# Mutating a minibinder against ribosome-binding factor A

A phenylalanine stood out on a loop of the target, between a patch of acidic side chains and the greasy face of a helix. The target was ribosome-binding factor A from Pseudomonadota, and the binder was a helical protein of 90 residues. All structures and binding effects here were computed rather than measured, and they could be mistaken.

Target sequence: MSKNRPPSQRQLKAGELIRRALSEILAKENIRDPDLQGVSVTISEVRASPDLKHAIVYAAPLGGGDAEKTVKALQRCGSFLRGRLGKEMEMKSTPRLKFVADTSFDTAEDMQRLLNQPQVKQDLGKEY

Starting binder: MKKFKELFEEAVNGEDGRKAQIELIYLISDFLEEKKKKGLLSDSQQKWLNILRLFREQPQVFERLSERVQRKFFYKLRYPIGKEVEEWQQ

This is the structural model for those sequences.
């Protein structure tokens, strides 16, 4: 399990605000990246760094598909998304975004396997 | 009776999400049970129903999952099962 200290309330609040803002931006914007055309992206979690200068964004394509390809496309649009995030949030500075594929499960079989394991945190970035 | 879309928004983004999450688990499981009675349940949907039954019977199993996994679970059920639930409620 992760040895990370638990995130502060400030980090948790920032993460949730960023998650909601990015979700709305992705739903409203017609992003022209070809690997995002016709792909509905879900944001399952955002983890802000302690200094709030960086944020890890867990993303996956809705309905399955190539999660790594989707994350690479999101990262290519990172500057655009960061700019829009800054306009949506009245933050002193907008964190830099790193997009990571949410690989916790894809199928019911995957979920059943996860449920059969000992207590396991599902955050691959050392969530504990 | 709340509609699927309303419950989903509350379960994923709402301030009082735990109650909506429980209601959403019940709504989806009720739909899949009805579909099973009609002999229309796919193998994949049966596996999701088994998981929903577990969460319904033992809520602590769902509660032990991280918020990330809980949220993804509902997103996975939104398509295609959630679309069928929406149609079923009309």
């Amino acid at each position: 399990m992760s040895k990370n200290r638990p995130p502060s309330q400030r980090q948790l609040k920032a993460g949730e605000l960023i998650r909601r803002a990015l979700s709305e931006i992705l739903a409203k914007e017609n992003i022209r990246d070809p690997d995002l055309q016709g792909v509905s992206v879900t944001i399952s979690e955002v983890r802000a760094s302690p200094d709030l200068k960086h944020a890890i964004v867990y993303a996956a394509p809705l309905g399955g598909g190539d999660a790594e390809k989707t994350v690479k496309a999101l990262q290519r649009c990172g500057s655009f998304l960061r700019g829009r995030l800054g306009k949506e949030m009245e933050m002193k500075s907008t964190p830099r975004l790193k997009f990571v594929a949410d690989t916790s499960f894809d199928t019911a079989e995957d979920m059943q396997r996860l449920l059969n394991q000992p207590q396991v945190k599902q955050d691959l970035g050392k969530e504990y | 009776m709340k509609k699927f879309k309303e419950l989903f928004e509350e379960a994923v983004n709402g301030e009082d999400g735990r109650k909506a999450q429980i209601e959403l688990i019940y709504l989806i499981s009720d739909f899949l049970e009805e579909k099973k009675k009609k002999g229309l349940l796919s193998d994949s949907q049966q596996k999701w129903l088994n998981i929903l039954r577990l969460f319904r019977e033992q809520p602590q199993v769902f509660e032990r999952l991280s918020e990330r996994v809980q949220r993804k679970f509902f997103y996975k059920l939104r398509y295609p099962i959630g679309k069928e639930v929406e149609e079923w409620q009309q």

In the starting model, the binder's Trp48, Val69, Lys72 and Lys76 surrounded that phenylalanine, target Phe105. Binder Ile51, Phe55, Leu65 and Phe73 covered target Met111 and Leu115, while binder Arg68, Arg71, Lys72 and Lys76 met acidic partners. A script chose the mutations, and each round was built on and compared with the current lead.

## Round 1: Glu63Gln

With Glu63Gln applied, binding was predicted to strengthen. Neither side chain at this position in binder helix 4 touched the target steadily, and binder Lys72 lost its salt bridge to target Asp106, so the contacts did not explain the gain. Removing a negative charge may have suited the acidic parts of the site. The mutation was carried forward.

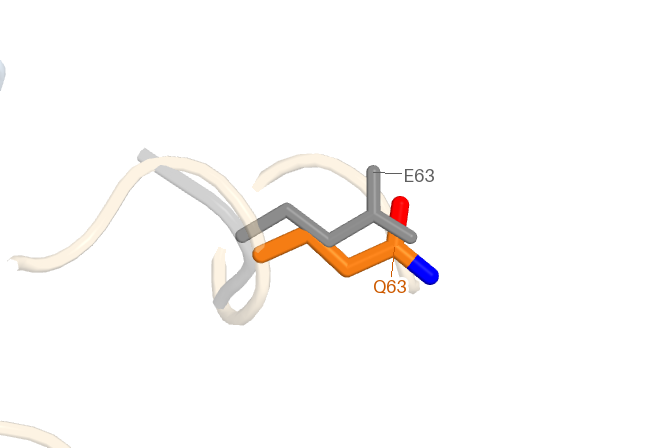
Glu63Gln, with the old side chain in gray and the new one in orange; target residues, blue in these close-ups, are too distant to appear here. Each close-up shows one of several predicted models, with close polar atoms joined by dashes; the text follows the consensus of the predictions, so the two can differ.

## Round 2: Arg71Lys + Phe73His

The model suggested that Arg71Lys + Phe73His severely hindered recognition of the target. No reliable bound arrangement emerged. In the lead, Arg71 on binder helix 5 had formed a salt bridge with target Glu16, lain against Arg19 and Ser44, and hydrogen-bonded to the Ser44 backbone. Binder Phe73 had rested on target Met111. Lysine lacks arginine's flat, hydrogen-bonding guanidinium group, and histidine is more polar than phenylalanine, so either could have contributed. The pair was dropped.

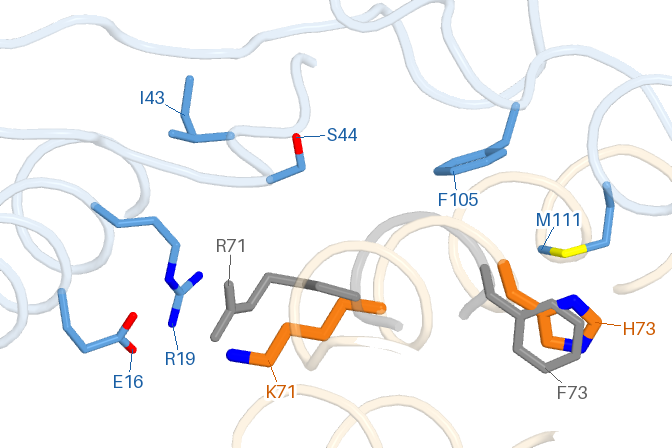
Arg71Lys + Phe73His, with target Glu16, Arg19, Ser44 and Met111.

## Round 3: Arg68Tyr

The interface with Arg68Tyr was predicted to be worse than that of the current lead. Arg68, in binder helix 5, had bridged to target Glu45 and Asp102 while lying against Ser44 and Tyr58. Tyrosine touched target Ser44, Glu45 and Phe105 and hydrogen-bonded to Asp102, but could form no salt bridge. A neutral ring seemed an incomplete substitute between two carboxylates, and the lead kept arginine.

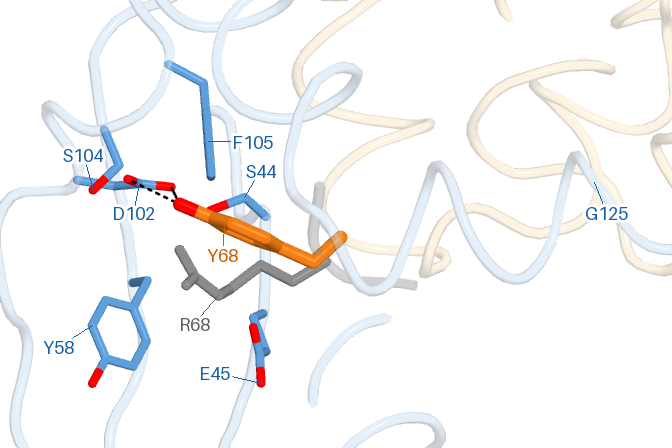
Arg68Tyr, with target Ser44, Glu45, Tyr58, Asp102 and Phe105.

## Round 4: Arg68Ile

The computed binding verdict on Arg68Ile was much worse. Of the arginine's partners, isoleucine reached only target Glu45. Elsewhere, binder Trp48 came away from target Phe105, and binder Val69 from Met111. Together with the tyrosine result, this suggested that the position needed reach and polarity, preferably with positive charge. The mutation was discarded.

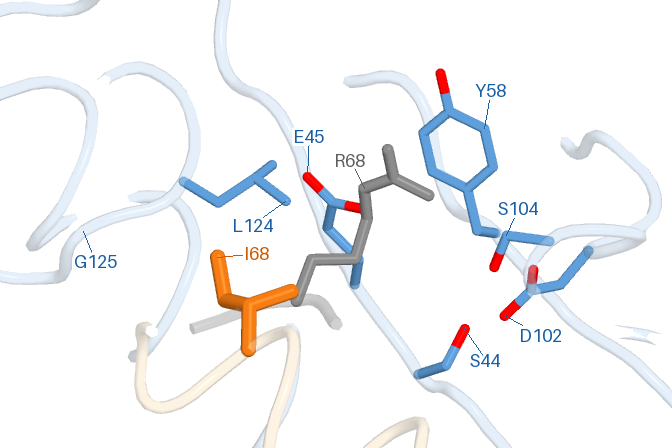
Arg68Ile, with target Ser44, Glu45, Tyr58 and Asp102.

## Round 5: Lys47Arg + Arg71Ser

The reading on Lys47Arg + Arg71Ser was a large predicted loss in affinity. The model could not place the binder with confidence. Lys47, in binder helix 3, had only grazed target Ala108 and Glu109 in the lead, and arginine preserved its charge. Serine at binder position 71 gave up the charge and length that had reached target Glu16. That made it the likelier cause, although this round could not separate the two. Neither was kept.

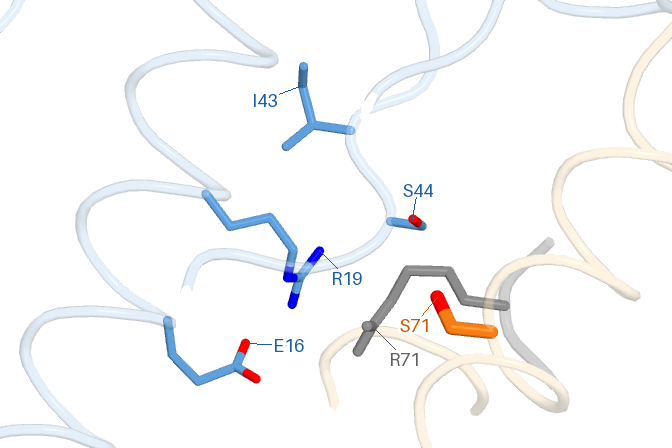
Arg71Ser, with target Glu16, Arg19, Ile43 and Ser44.

## Round 6: Val69Gln + Phe73Leu

When introduced together, Val69Gln + Phe73Leu had little effect on predicted binding. Both sat in binder helix 5. Valine had touched target Phe105 and Met111, and glutamine retained only Phe105, while leucine took over the phenylalanine's contact with Met111. Binder Leu65 also moved onto that methionine as binder Phe55 left it. The hydrophobic patch appeared able to share its contacts among neighbors. The lead was unchanged.

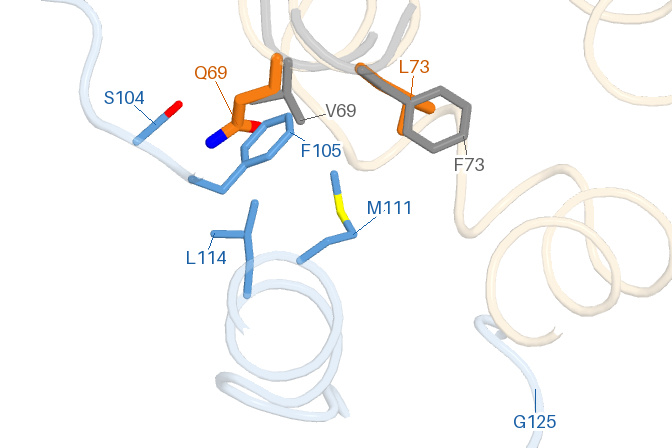
Val69Gln + Phe73Leu, with target Phe105, Met111 and Leu114.

## Round 7: Tyr79Glu

With Tyr79Glu in place, binding was expected to weaken. Tyr79, further along binder helix 5, had only brushed target Gly63 in the lead. Glutamate lay against target Leu62 and hydrogen-bonded to the Gly63 backbone, while binder Trp48 lost touch with target Met111. The added local contacts did not explain the decline, though a charged group may have suited this uncharged loop less well than a ring. Tyrosine stayed.

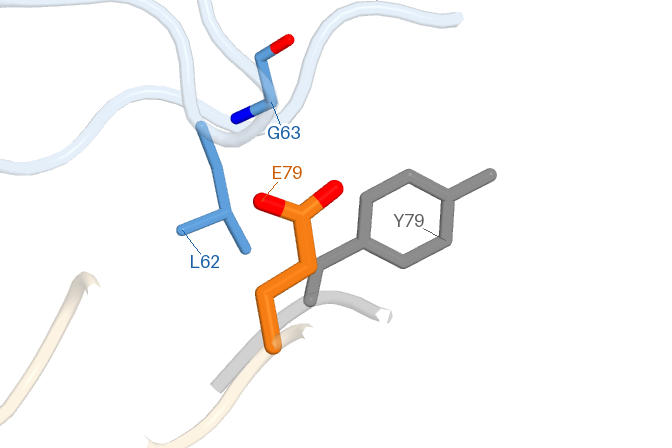
Tyr79Glu, with target Leu62 and Gly63.

## Round 8: Tyr79Ile

The model suggested that Tyr79Ile greatly hindered recognition. Isoleucine settled against target Leu62, but binder Trp48 and Phe55 both lost target Met111, and binder Val12 lost a backbone hydrogen bond to target Arg19. Since a nonpolar replacement fared even worse than a charged one, charge alone could not account for the preference. The tyrosine's shape may have helped seat the binder as a whole, and it was retained.

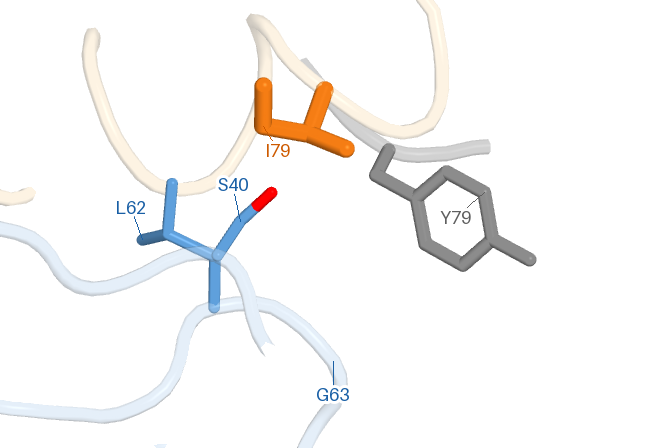
Tyr79Ile, with target Ser40, Leu62 and Gly63.

## Round 9: Arg64Ala + Lys72Phe

For Arg64Ala + Lys72Phe, the predicted interface was far worse than the current lead's. No dependable complex was found. Arg64, in binder helix 4, had made only glancing contact with target Lys126. Binder Lys72 had been much more engaged, lying against target Asp102 and Phe105, hydrogen-bonding to both backbones and forming a salt bridge with Asp102. Phenylalanine has no polar group for that job, making it the stronger suspect, though it was not tested alone. Both mutations were set aside.

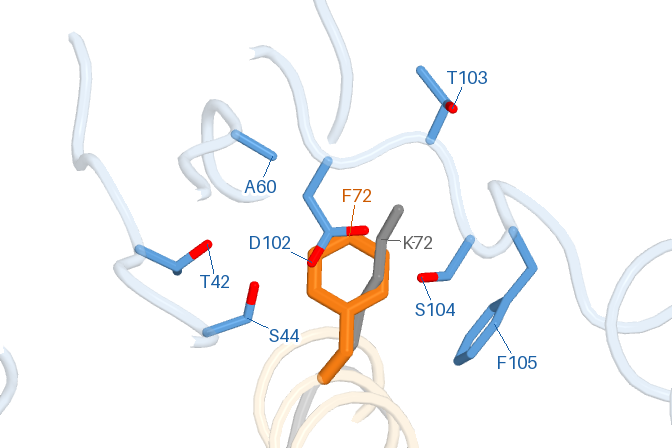
Lys72Phe, with target Ser44, Asp102, Ser104 and Phe105.

## Round 10: Arg71Ile

The verdict on Arg71Ile was that modelled binding worsened. Isoleucine still touched target Ser44, but lost the hydrogen bond to its backbone, the salt bridge to Glu16 and the contact with Arg19. It also removed a positive charge from beside target Arg19, but any relief seemed too small to repay the lost polar bonds. The lead kept Arg71.

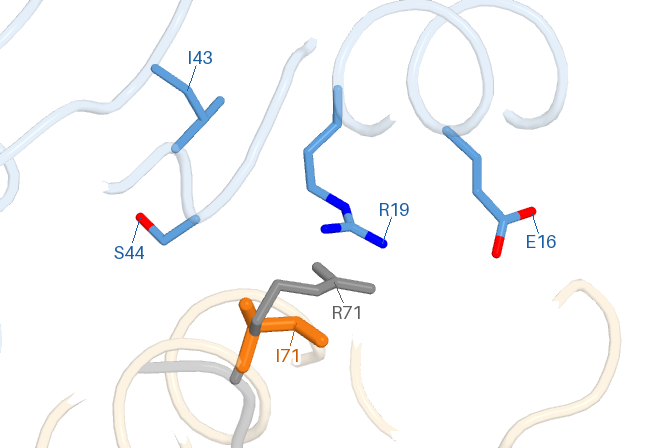
Arg71Ile, with target Glu16, Arg19, Ile43 and Ser44.

## Round 11: Glu9Asp + Arg78Lys

Glu9Asp + Arg78Lys read as a probable gain in predicted affinity. Position 9, in binder helix 1, had no steady target contact before or after. In helix 5, Arg78 had skimmed target Leu62, and lysine made no lasting contact. Binder Lys72 regained its salt bridge to target Asp106, but the first round had improved while losing that same bridge, so the contacts offered no clear explanation. Neither charge-preserving mutation could be credited alone, and both joined Glu63Gln in the lead.

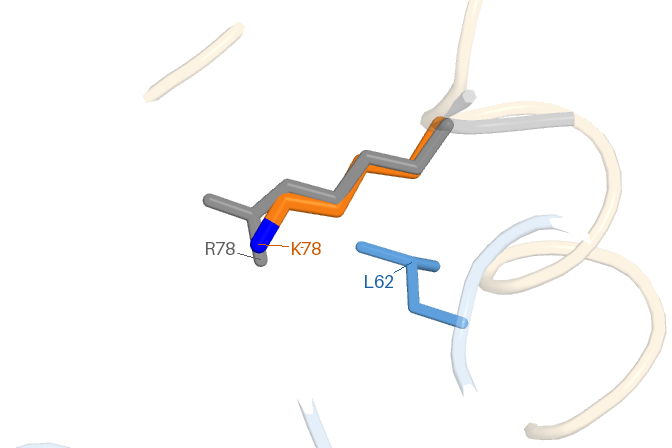
Arg78Lys, with target Leu62.

## Round 12: Asn13Asp + Lys72Tyr

Introduced into this binder, Asn13Asp + Lys72Tyr badly impaired predicted binding. Asn13, in binder helix 1, had hydrogen-bonded to target Arg19 and made a backbone hydrogen bond with Arg20. Aspartate replaced these with a salt bridge to Arg19. Tyrosine at binder position 72 kept the hydrogen bonds to the target's Asp102 and Phe105 backbones but lost the salt bridges to Asp102 and Asp106. Binder Val69 also left target Phe105 and Met111.

Both rounds with a ring at position 72 had now fared poorly, consistent with a need for positive charge, though each included another mutation. The pair was dropped.

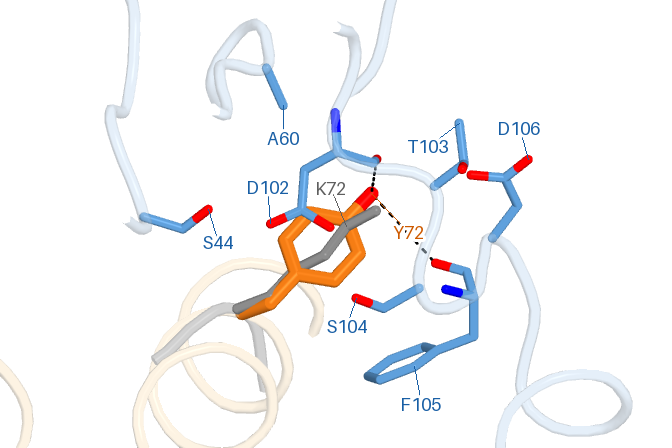
Lys72Tyr, with target Asp102, Ser104, Phe105 and Asp106.

## Round 13: Gln45Glu

With Gln45Glu applied, binding was predicted to weaken sharply. Neither residue at this position in binder helix 3 held a steady target contact. The backbone hydrogen bond from binder Val12 to target Arg19 disappeared, which hardly explained so large a fall. The mutation added a negative charge, the reverse of Glu63Gln, so longer-range electrostatics may have mattered. Glutamine stayed.

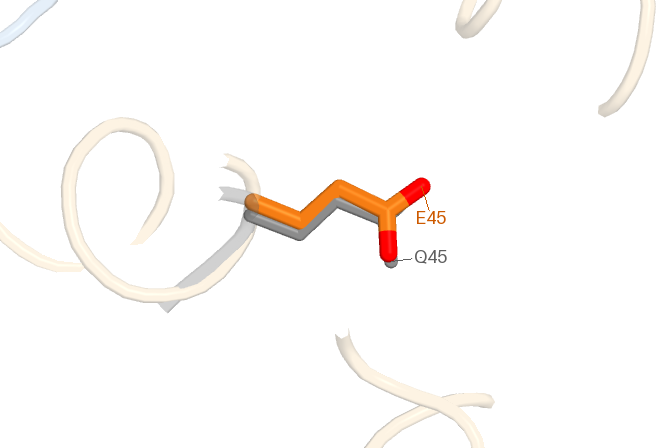
Gln45Glu, with no target residue near enough to be drawn.

## Round 14: Arg71Lys

The model suggested that Arg71Lys alone severely hindered recognition. As in the second round, no convincing bound arrangement remained, and this time Phe73His was absent. Positive charge was apparently not enough. Arginine's longer reach and branched tip probably let it engage target Glu16 and the Ser44 backbone at once. The mutation was discarded.

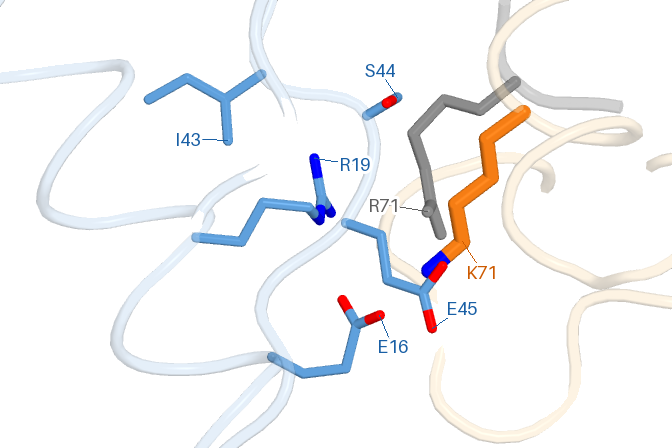
Arg71Lys, with target Glu16, Arg19, Ser44 and Glu45.

## Round 15: Asn13Ser

The interface with Asn13Ser was computed to be worse than that of the current lead. The asparagine's hydrogen bonds with target Arg19 and Arg20 gave way to faint contact with Glu16 and Arg19. Serine can hydrogen-bond too, but it was probably too short to hold this target helix as the amide had. Asparagine was retained.

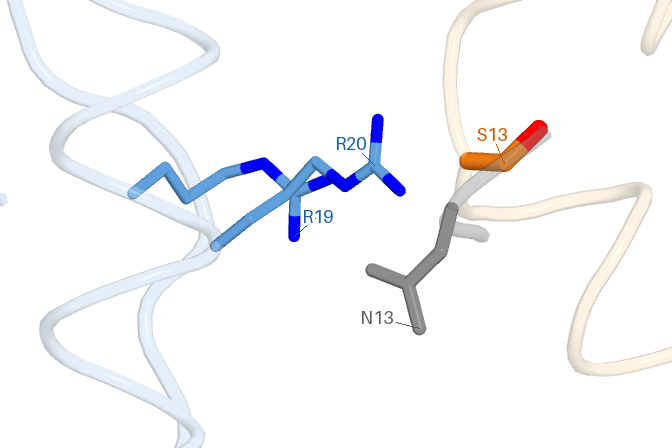
Asn13Ser, with target Arg19 and Arg20.

## Round 16: Val69Asn

The predicted binding verdict on Val69Asn was roughly steady. In this lead, valine had touched target Phe105, Met111 and Leu114. Asparagine kept Phe105 and added a hydrogen bond to Ser104, while binder Arg68 lost its salt bridge to target Asp102, and binder Lys72 its bridge to Asp106. As with glutamine earlier, an amide was tolerated, perhaps because the position lay where polar loop met hydrophobic helix. The lead did not change.

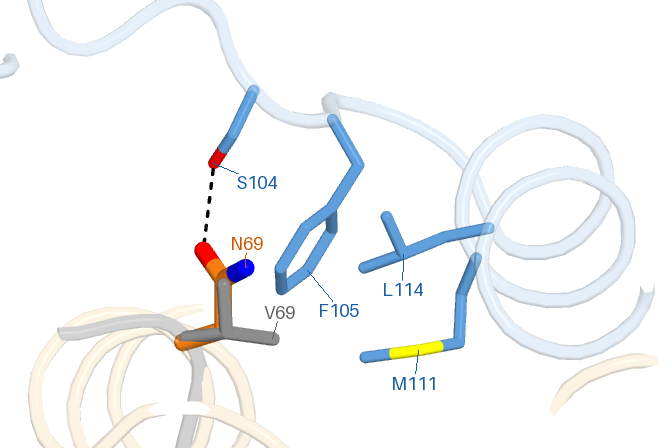
Val69Asn, with target Ser104, Phe105, Met111 and Leu114.

## Round 17: Leu65Val

The reading on Leu65Val was a probable loss in modelled affinity. Leu65, in the binder loop before helix 5, had sat against target Leu115. Valine only skimmed target Leu114, Leu115 and Val120. It was also hydrophobic but a carbon shorter, which suggested that this patch needed reach as well as a nonpolar surface. Leucine stayed.

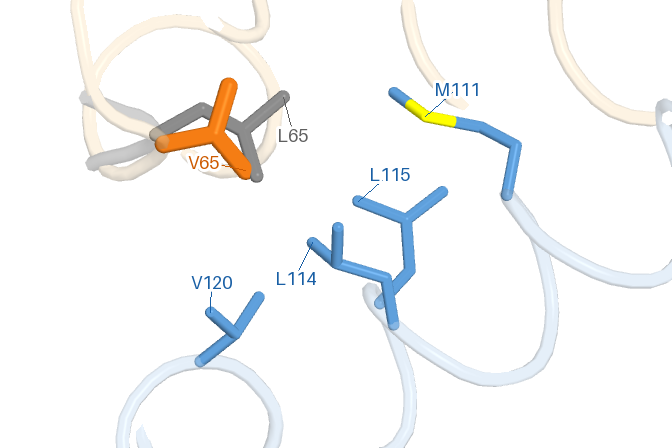
Leu65Val, with target Met111, Leu114, Leu115 and Val120.

## Round 18: Arg71Ser

When introduced by itself, Arg71Ser greatly impaired predicted binding. The binder again could not be placed reliably, so Lys47Arg had not been needed for the collapse in the fifth round. Serine was presumably too small to replace the arginine's links to target Glu16, Arg19 and Ser44. Every replacement had fared worse than arginine, though the contacts did not show why isoleucine preserved a bound arrangement when lysine and serine did not. The mutation was dropped.

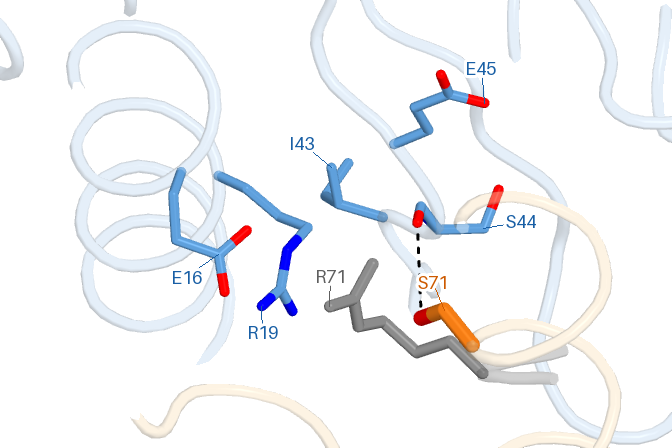
Arg71Ser, with target Glu16, Arg19, Ser44 and Glu45.

## Round 19: Pro80Leu

With Pro80Leu applied, binding was predicted to strengthen greatly. Neither residue touched the target steadily, but neighbors in binder helix 5 gained contacts: Tyr75 met target Leu62, and Lys76 hydrogen-bonded to its backbone. Further away, binder Asn13 traded its backbone hydrogen bond with target Arg20 for packing, and binder Phe55 and Val69 left target Met111.

Proline lacks the backbone NH that continues a helix's hydrogen bonding. Replacing it may have made helix 5 more regular and brought the preceding turn against the target loop. The mutation was kept.

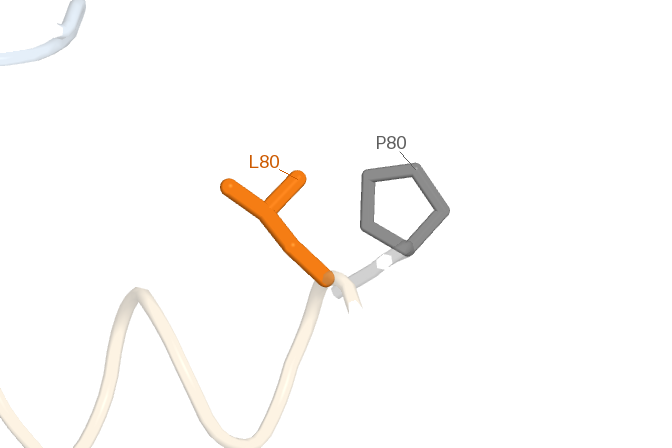
Pro80Leu, with no target residue near enough to be drawn.

## The resulting design

The best design carried Glu9Asp + Glu63Gln + Arg78Lys + Pro80Leu. It was predicted to bind far better than the start, with a confidently modelled interface, although none of the four new side chains made steady contact with the target.

Final binder: MKKFKELFDEAVNGEDGRKAQIELIYLISDFLEEKKKKGLLSDSQQKWLNILRLFREQPQVFQRLSERVQRKFFYKLKYLIGKEVEEWQQ

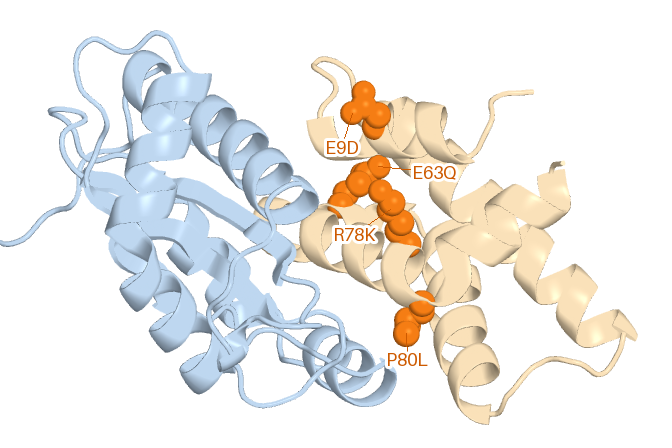
The whole final complex, with the target in pale blue, the binder in pale orange and the side chains that differ from the start as orange spheres.

## What this target wanted from a binder

The predictions favored a binder whose helix 5 presented long, basic side chains. Arginine at 71 joined target Glu16 to the Ser44 backbone, and even lysine could not replace it. Arginine at 68 paired with target Glu45 and Asp102. Lysine at 72 held target Asp102 and the Phe105 backbone, though its importance was inferred only from paired mutations. Lysine at 76, never varied, reached target Asp106 and Leu62.

Beside these charges, the models favored nonpolar cover for target Phe105, Met111 and Leu115, supplied by binder Trp48, Ile51, Phe55, Leu65 and Phe73. Position 65 preferred leucine to valine, whereas 69 tolerated amides and 73 accepted leucine alongside Val69Gln. At the edges, asparagine at binder position 13 suited target Arg19, and tyrosine at 79 suited the target loop around Leu62.

The predictions argued against shortening or neutralizing the binder's central basic residues, adding glutamate at 45 or 79, and keeping proline at 80. All the predicted gains came from leaving the main contact residues in place and changing positions around them.